The starting design is an antibody Fv set against an HD domain-containing protein. All structures and outcomes here come from computer prediction, with nothing measured at the bench.

Target: MFTLNKAALEAFVAPDYVGKDIMHGWAHIQRLLRLARQLASDYSHDPEVLELGAYFHGNIYAREDEIRRFLTETKLPAEQIERVVQAAYESQTDARPESIEGKLLHDAHLLEGGKTFMITKSLVTGTARGQSLEATLAYIENHVLGKFQCCLPESQALYAEKEAYTRDFLSELKSQL

Starting design: VH: DVQLQESGPGLVKPSQSLSLTCSVTGYSITYYHDWNWIRQFPGNKLEWMGYIKYDGKILYNPSLKNRVSITRDTSKNQFFLKLNSVTAEDTARYYCTRGNQRFDYWGQGTLVTVSA VL: DIVMTQSQKFMSTSVGDRVSITCKASQNILIYLAWYQQKPGQSPKLLIYSASERFTGVPDRFTGSGSGTDFTLTINNMKSEDLADYFCQQDEDTPYTFGAGTKLELK

Folding the sequences together gives this model.
């Protein structure tokens, strides 16, 4: 039955990720999947749903019809296609996932890059958008810290450490400005 | 393109039931999202009435739980609203919508007047 | 139920103005707030979700802000086509609930 053609999958998603910065391109999806698999070690899940959900994380809103056609052509069962689509939608940081694959990908998205990446990602993104340093720091403080929550207990603990590190960083930086 | 279209009687007598159909095109009602009924009263107040999820699970606004029924026919890609024991206070424009939590597609709405 | 309050039912404005419409939740809803625009004779249209994210096709003169209990929709450089009713809606918990709306009118 199903044989995941990695070359076909990668070619299908490439337009959505190729040419993007390290925060939003191909490396981003690989980091998400790696972390989601680490988190998944203690949870019963479908590894194919997890992998496909990660690949479609960034394009589900714009390309759902194309994704469904692609998955149908790979002969993935209809029920599993629905789980992949669900996981991709639930992987967004503002989602409240109900599926285990959705929870894993959602939490991996919040935990991406460890302690330093909340700061690094915000600085790179802010600079790319022409924001001042002050505007980027205010954005982290007012729109990121304390605004999101992981679903799984281990993720919650790791995310708390990530936020604490970010708060300490911002406090130190602002005291020297 | 996802489109939703409401249909049903525009006039209903008090104590009777109102029944509405939402016909959906461009997206299967068995795909991930939720399928909602929302009504808008004279004076513009909006009220979420309930949903039927892609998997068939149902949730109703507790204020309407004893009067409201939401069902679907997946073969026709339609879902339905039934509201029992209506009064003049049920006069409103009834919308069907798609969305998990927030409502990204709306039908044009159908006016239902409850009058003797 | 979570009560959503839009304290201004009407706001008079002029083309080119910066307009701010407020919405207050009766309890902490984090970022789970959406804004809708409704023009006469039309269905509501989603403008903003998750407090600050613009829905597809929404002009960048519309911005959302806030979290917790206090939220604001801002229209920069008001245009005549922006004359409409604006509703907030919380999606933190069911039943999903709406504000009573704010109608923008010309001065």
């Amino acid at each position: 039955m199903f044989t995941l053609n990695k070359a076909a999958l990668e070619a299908f998603v490439a337009p959505d990720y190729v040419g993007k910065d390290i925060m939003h391109g191909w490396a981003h999806i690989q980091r998400l999947l790696r972390l989601a698999r680490q988190l998944a070690s203690d949870y019963s899940h479908d590894p194919e749903v997890l992998e496909l959900g990660a690949y479609f994380h960034g394009n589900i809103y714009a390309r759902e019809d194309e994704i469904r056609r692609f998955l149908t052509e790979t002969k993935l069962p209809a029920e599993q296609i629905e789980r992949v689509v669900q996981a991709a939608y639930e992987s967004q940081t503002d989602a409240r996932p109900e599926s285990i694959e959705g929870k894993l990908l959602h939490d991996a998205h919040l935990l991406e890059g460890g302690k330093t990446f909340m700061i690094t990602k915000s600085l790179v993104t802010g600079t790319a958008r022409g924001q001042s340093l002050e505007a980027t720091l205010a954005y982290i403080e007012n729109h990121v810290l304390g605004k999101f929550q992981c679903c799984l207990p281990e993720s919650q603990a790791l995310y708390a450490e990530k936020e604490a590190y970010t708060r300490d960083f911002l406090s130190e930086l602002k005291s020297q400005l | 393109d996802v489109q939703l279209q409401e249909s049903g009687p525009g006039l209903v007598k008090p104590s009777q039931s109102l029944s509405l159909t939402c016909s959906v095109t461009g997206y299967s009602i068995t795909y991930y999202h939720d399928w909602n009924w929302i009504r808008q009263f004279p004076g513009n107040k909006l009220e979420w009435m309930g949903y039927i999820k892609y998997d068939g699970k149902i949730l109703y606004n507790p204020s309407l739980k004893n009067r409201v029924s939401i069902t679907r026919d997946t073969s026709k890609n339609q879902f339905f609203l039934k509201l029992n024991s209506v009064t003049a206070e049920d006069t409103a424009r009834y919308y069907c919508t798609r969305g998990n939590q927030r409502f990204d597609y709306w039908g044009q709405g159908t006016l239902v007047t409850v009058s003797a | 139920d979570i009560v959503m309050t839009q304290s201004q039912k009407f706001m008079s404005t002029s083309v080119g103005d910066r307009v701010s419409i407020t919405c207050k939740a009766s309890q902490n809803i984090l970022i789970y707030l959406a804004w809708y625009q409704q023009k006469p004779g039309q269905s509501p249209k989603l403008l903003i979700y998750s407090a600050s994210e613009r829905f597809t096709g929404v002009p960048d003169r519309f911005t959302g802000s806030g979290s917790g209990t206090d939220f604001t929709l801002t229209i920069n450089n008001m245009k005549s086509e922006d004359l409409a009713d604006y509703f907030c809606q919380q999606d933190e918990d069911t039943p999903y609930t709406f504000g009573a709306g704010t109608k923008l009118e010309l001065k």

Heavy-chain residues carry H:, light-chain residues L:, and target residues no prefix. Numbering runs sequentially along each chain, not by an antibody scheme.

CDR-H1 lies against target helices: H:Y27 hydrogen-bonds to E64, H:Y31 rests on R68, H:Y32 lies over Q86 and Y89 while bonding to E90, and H:H33 leans on Y89. In CDR-H2, H:K53 pairs with E98 and H:Y54 bonds to Q86. A target loop offers D94 to H:R102 of CDR-H3 and L:S50 of CDR-L2, and R96 to L:Y32 of CDR-L1 and L:E92 of CDR-L3. L:I31 and framework L:S67 meet another loop around K147. Each mutant is compared with the parent, the best design so far.

Q: Could you say whether H:T30->Y is favourable for binding?

A: No, it is predicted to be unfavourable. This CDR-H1 threonine only grazes E82, and the larger tyrosine finds no lasting partner. So small a change in contacts does little to explain the loss.

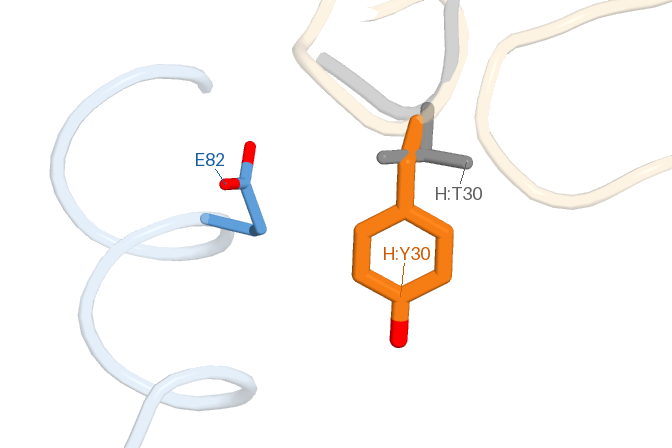
H:T30->Y near E82, with the old side chain gray, the new one orange and target residues blue. Here and below, any dashes link polar atoms that lie close in one sampled model; the discussion ignores those that don't recur across predictions.

Q: Gain, loss or no change from L:Y32->W?

A: Essentially no change is predicted, so the parent stays. Tryptophan covers A95 and Q149 as well as R96, but H:R102 and L:S50 lose their bonds to D94, and L:S67 its bond to K147. The extra surface may simply offset the lost polar contacts.

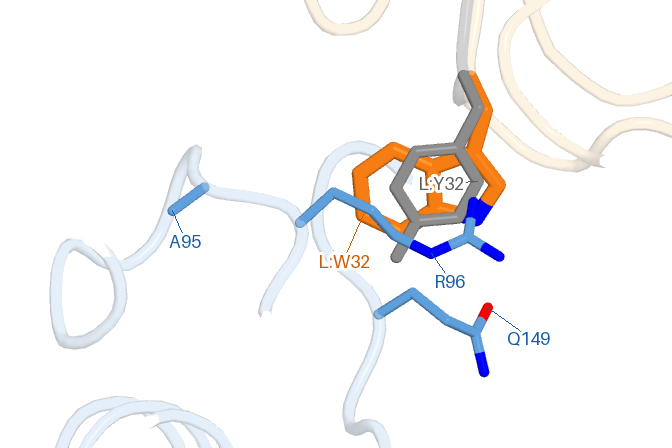
L:Y32->W with A95, R96 and Q149, the old binder laid onto the new pose.

Q: What would you expect from H:H33->L + L:D91->K?

A: Expect stronger binding; this becomes the parent. Leucine touches Y89 less than histidine did, and CDR-L3 position 91 only brushes R96 either way. Elsewhere, H:R102 settles against Y61 and L:Y32 against D94. Removing an acid near D94 might help, but neither mutation is tested alone.

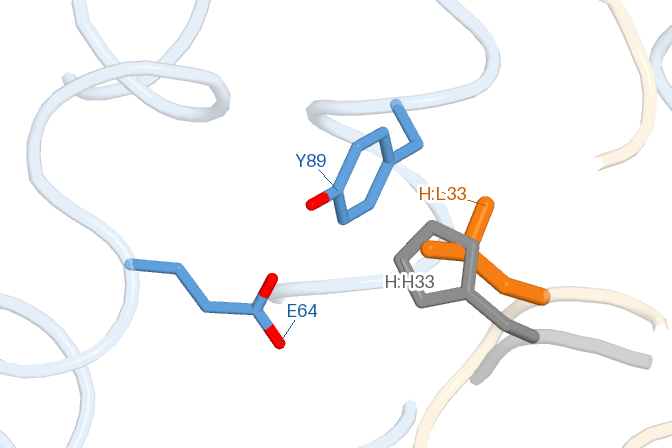
H:H33->L with E64 and Y89.

Q: True or false: H:Y31->S + H:R102->K + L:S50->T + L:K91->Y strengthens binding.

A: True, predicted binding improves, and all four are carried forward. H:S31 trades the tyrosine's contact with R68 for a hydrogen bond to E82. H:K102 keeps the bonds to Y61 and D94, and L:T50 keeps its hold on D94. L:Y91 now rests against D94 and bonds to it, adding a partner for that carboxylate. L:Y49, L:F55 and L:T56 also close onto Y61 and A62. The credit belongs to the set.

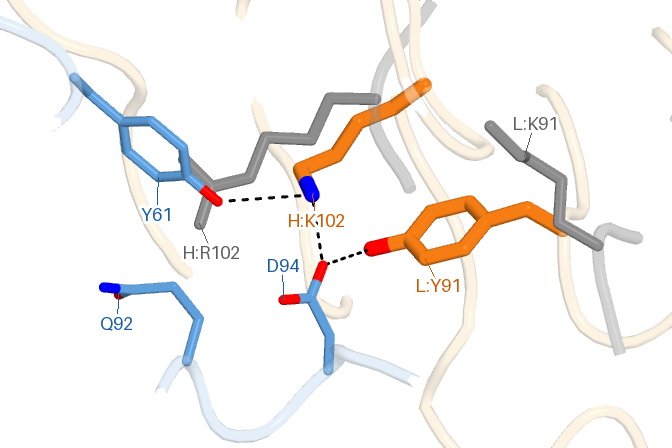
H:R102->K and L:K91->Y with Y61, Q92 and D94.

Q: Would H:L33->E make a stronger or a weaker candidate?

A: Much weaker, the prediction says. Leucine by now sits against Y89. Glutamate gives that up and brings a negative charge near E64, while H:Y32 loses its bond to E90. Repulsion between the acids is a likely cause.

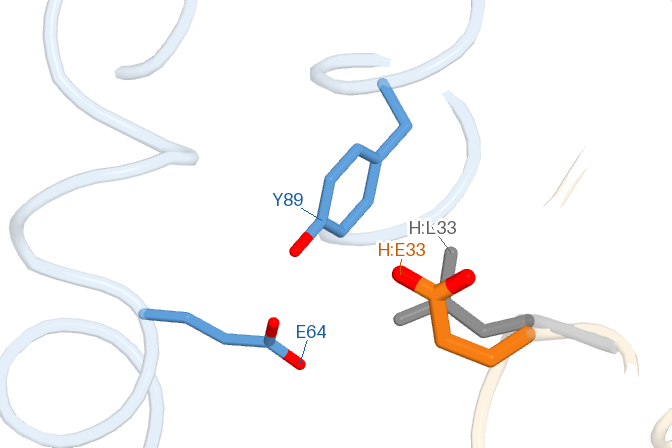
H:L33->E with E64 and Y89.

Q: Does H:Y27->M + H:Y32->E + H:Y54->T + L:Y49->F favour or disfavour binding?

A: It strongly disfavours modelled binding. The Fv takes a different pose, and none of the new residues holds a steady contact. Gone are the tyrosine contacts of H:Y27 with E64 and R68, H:Y32 with Q86, Y89 and E90, and framework L:Y49 with Y61; H:Y54 had little to lose. No single mutation can be blamed.

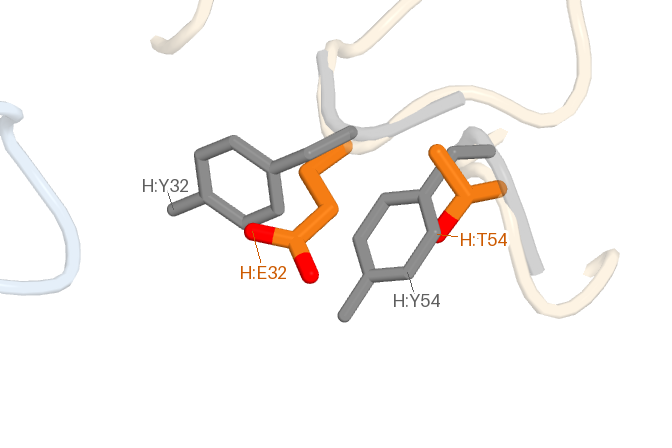
H:Y32->E and H:Y54->T, the old binder laid onto the new pose, with no target residue near enough to draw.

Q: Could you say whether H:Y32->T + L:E92->Q is a favourable change?

A: No, it is computed to be unfavourable. Threonine fits against V85, Q86 and Y89 but lacks the tyrosine's bond to E90. Glutamine keeps the backbone bond to R96 and adds another hydrogen bond to it. The shorter reach at H:32 is a plausible cost, though removing an acid beside R96 may also matter.

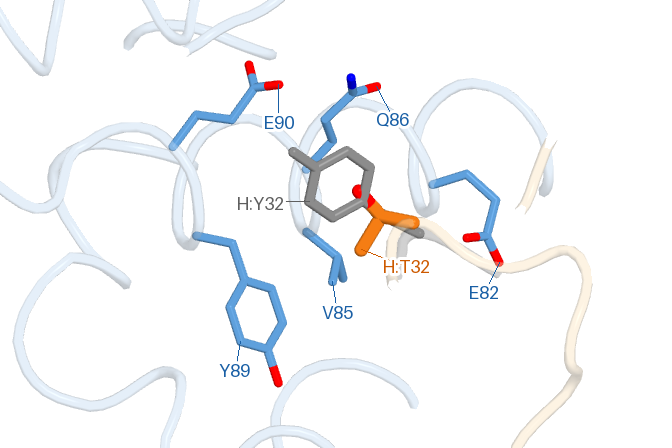
H:Y32->T with E82, V85, Q86, Y89 and E90.

Q: Gain, loss or no change from H:K102->Y?

A: A large predicted loss. Lysine bonds to Y61 and forms a salt bridge with D94; with tyrosine, the complex has no reliable pose from which to read contacts. Since arginine also serves here, a flexible, positively charged side chain seems to be what counts.

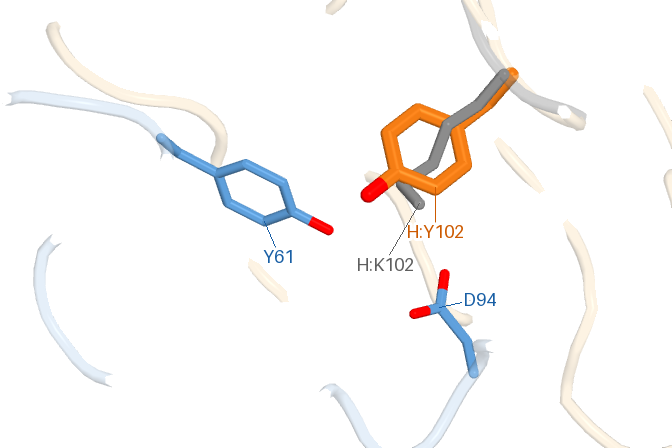
H:K102->Y with Y61 and D94, the mutant laid onto the parent's pose.

Q: What would you expect from H:Y27->K + H:L33->M + L:Y32->N + L:Y49->F?

A: Expect weaker binding. Lysine gains a salt bridge to D65 but drops the tyrosine's bonds to E64 and R68. Methionine still meets Y89, whereas asparagine only skims D94 and R96, and phenylalanine leaves Y61. H:S31 and H:Y32 also lose their bonds to E82 and E90. The new charge pair apparently cannot repay these scattered losses.

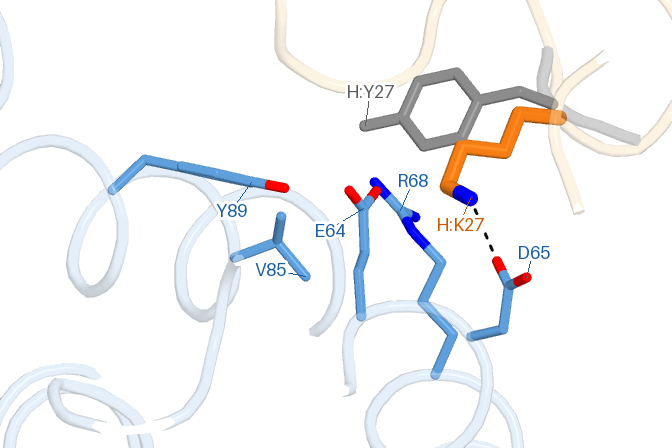
H:Y27->K with E64, D65, R68, V85 and Y89.

Q: True or false: L:Y91->T strengthens binding.

A: False; predicted binding gets far weaker. Tyrosine both touches and bonds to D94, while threonine merely brushes R96, and L:T50 loses its own bond to D94. Threonine has a hydroxyl too, so the tyrosine's reach and bulk probably make the difference.

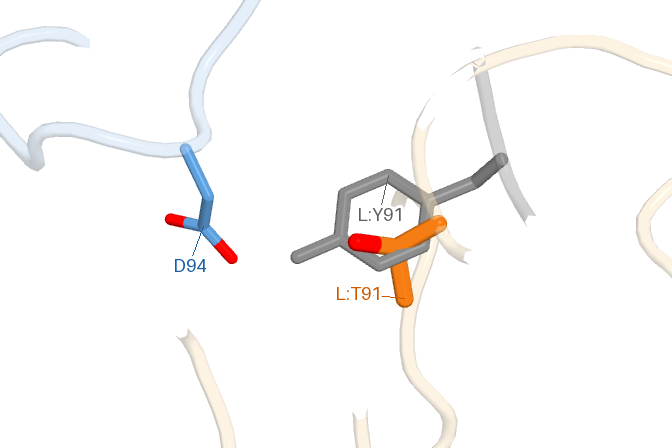
L:Y91->T with D94.

Q: Would L:Y32->R make a stronger or a weaker candidate?

A: Stronger in the model, and it becomes the parent. Tyrosine lay against D94 and R96. Arginine keeps the R96 contact and hydrogen-bonds to the backbone of D94 and A95, while L:I31 gains contact with D94 and H:Y27 rests on R68. Gripping the backbone, which neither tyrosine nor tryptophan did, seems to outweigh the like charge of nearby R96.

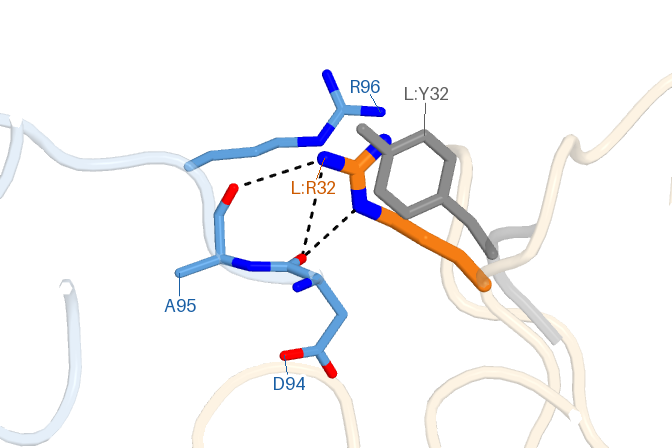
L:Y32->R with D94, A95 and R96.

Q: Does H:Y27->A + H:L33->P favour or disfavour binding?

A: It disfavours predicted binding. Alanine abandons E64 and R68, proline abandons Y89, and H:Y32 loses its bonds to E82 and E90. CDR-H2 picks up Q86 and E98, but that appears a poor exchange for a loosened CDR-H1.

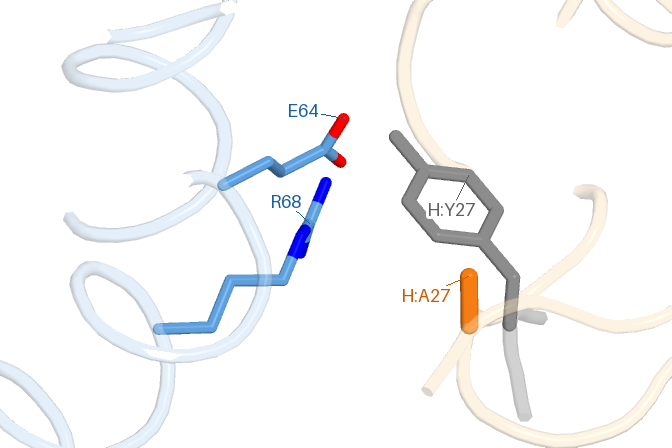
H:Y27->A with E64 and R68.

Q: Could you say whether H:S31->P + H:Y32->F + L:Y49->H + L:F55->M is favourable?

A: No, it is predicted to be highly unfavourable. Both light-chain replacements still meet Y61. Proline touches E82 without serine's hydrogen bond, and phenylalanine covers V85, Q86 and Y89 but bonds to neither E82 nor E90. H:L33 also leaves Y89. Packing alone may be insufficient on these acidic helices, though the four effects cannot be separated.

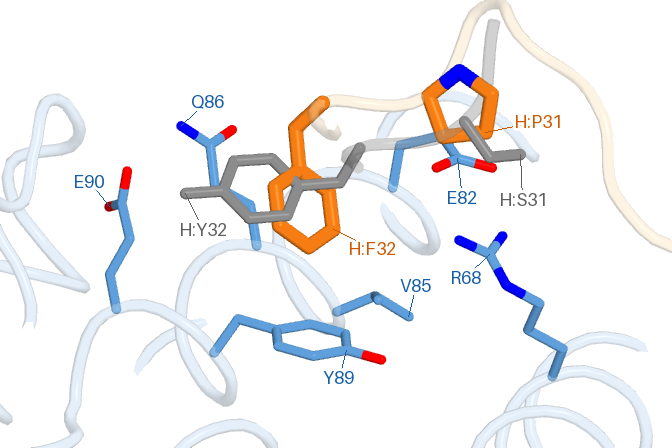
H:Y32->F and H:S31->P with R68, E82, V85, Q86, Y89 and E90.

Q: Gain, loss or no change from L:T50->S + L:Y91->T?

A: A large computed loss. Serine preserves the D94 contacts at L:50, but threonine at L:91 scarcely reaches that residue. New bonds from H:Q101 to the loop backbone bring no rescue. L:Y91->T was very costly alone in an earlier parent, making it the likelier cause.

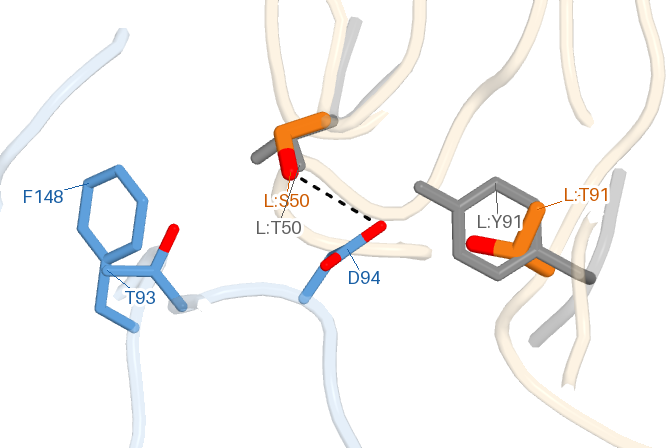
L:T50->S and L:Y91->T with T93, D94 and F148.

Q: What would you expect from L:R32->G?

A: Expect weaker binding. Without a side chain, the position loses its bonds to the D94 and A95 backbone and its contact with R96. Any repulsion from R96 disappears too, so the arginine seems to give more than it costs.

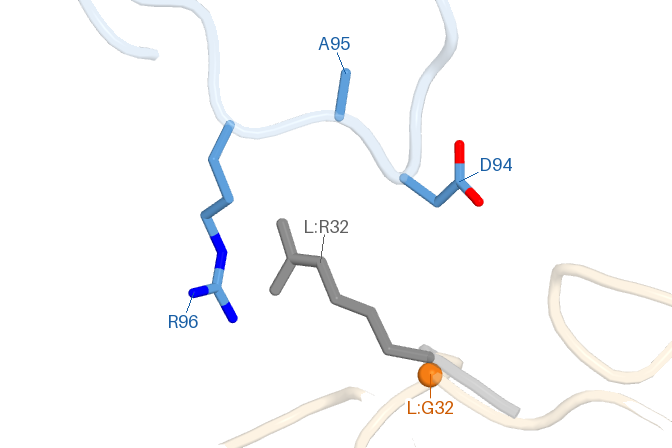
L:R32->G with D94, A95 and R96.

Q: True or false: L:L30->D + L:R32->Y strengthens binding.

A: False; modelled binding is far weaker. Tyrosine touches D94 but lacks the backbone bonds, undoing an earlier gain. In CDR-L1, leucine rested on K147, and aspartate forms no salt bridge in its place. L:S67 also loses a bond to H143. An opposite charge nearby is no guarantee of pairing.

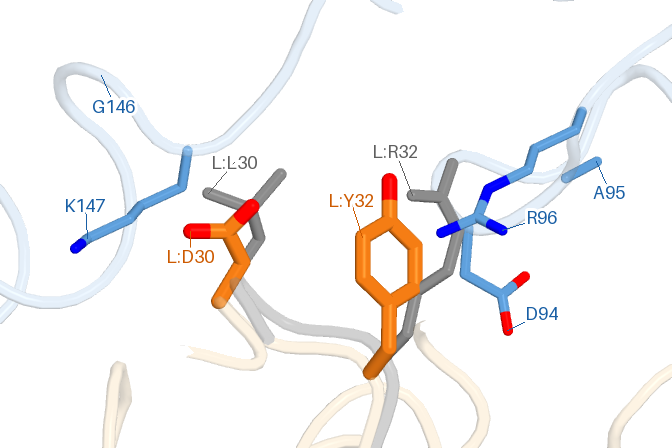
L:R32->Y and L:L30->D with D94, A95, R96, G146 and K147.

Q: Would H:Y27->G + H:Y54->R + L:R32->Y + L:S52->A make a stronger or a weaker candidate?

A: Much weaker, by prediction. H:R54 gains a salt bridge to E79 and contact with E82, and L:A52 gives up only a faint touch on Y139. But glycine loses E64 and R68, L:Y32 lacks the backbone bonds, and H:Y32 lets go of E90. Those losses probably dominate.

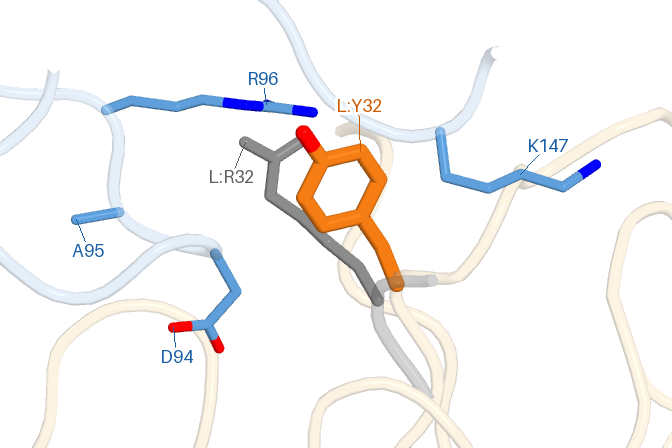
L:R32->Y with D94, A95, R96 and K147.

The best design carries H:Y31->S + H:H33->L + H:R102->K + L:Y32->R + L:S50->T + L:D91->Y. Its interface is confidently modelled, and it is predicted to bind far better than the start.

Final design: VH: DVQLQESGPGLVKPSQSLSLTCSVTGYSITSYLDWNWIRQFPGNKLEWMGYIKYDGKILYNPSLKNRVSITRDTSKNQFFLKLNSVTAEDTARYYCTRGNQKFDYWGQGTLVTVSA VL: DIVMTQSQKFMSTSVGDRVSITCKASQNILIRLAWYQQKPGQSPKLLIYTASERFTGVPDRFTGSGSGTDFTLTINNMKSEDLADYFCQQYEDTPYTFGAGTKLELK

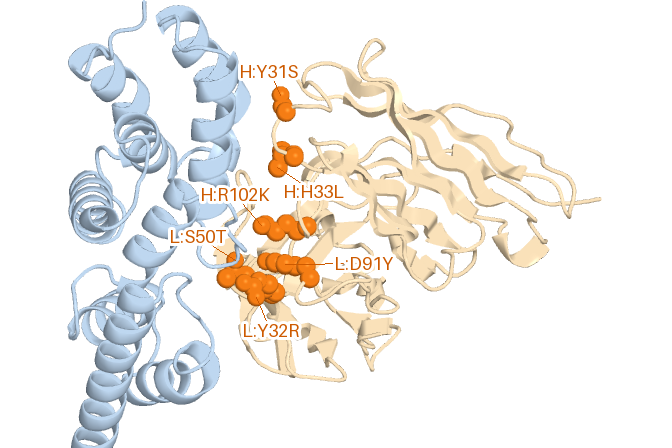
The final complex, target pale blue and binder pale orange, with side chains that differ from the start as orange spheres.

The predictions favour a binder that surrounds the D94 loop: a positive side chain at H:102, tyrosine at L:91, a small hydroxyl at L:50, and arginine at L:32 to hold the backbone, with L:E92 facing R96. The evidence is clearest at H:102, L:91 and L:32, each changed alone.

On the helices, they favour side chains that both pack and hydrogen-bond, namely H:Y27 at E64 and R68 and H:Y32 from Q86 to E90, along with H:S31 at E82 and nonpolar H:L33 at Y89. L:Y49 and L:F55 cover Y61, and L:L30 and L:S67 meet K147. Most of these preferences rest on combined mutations and are less certain.

They argue against an acid at H:33, an aromatic ring in place of the charge at H:102, shrinking L:91 or L:32, and giving up established CDR-H1 hydrogen bonds for a new salt bridge at the edge.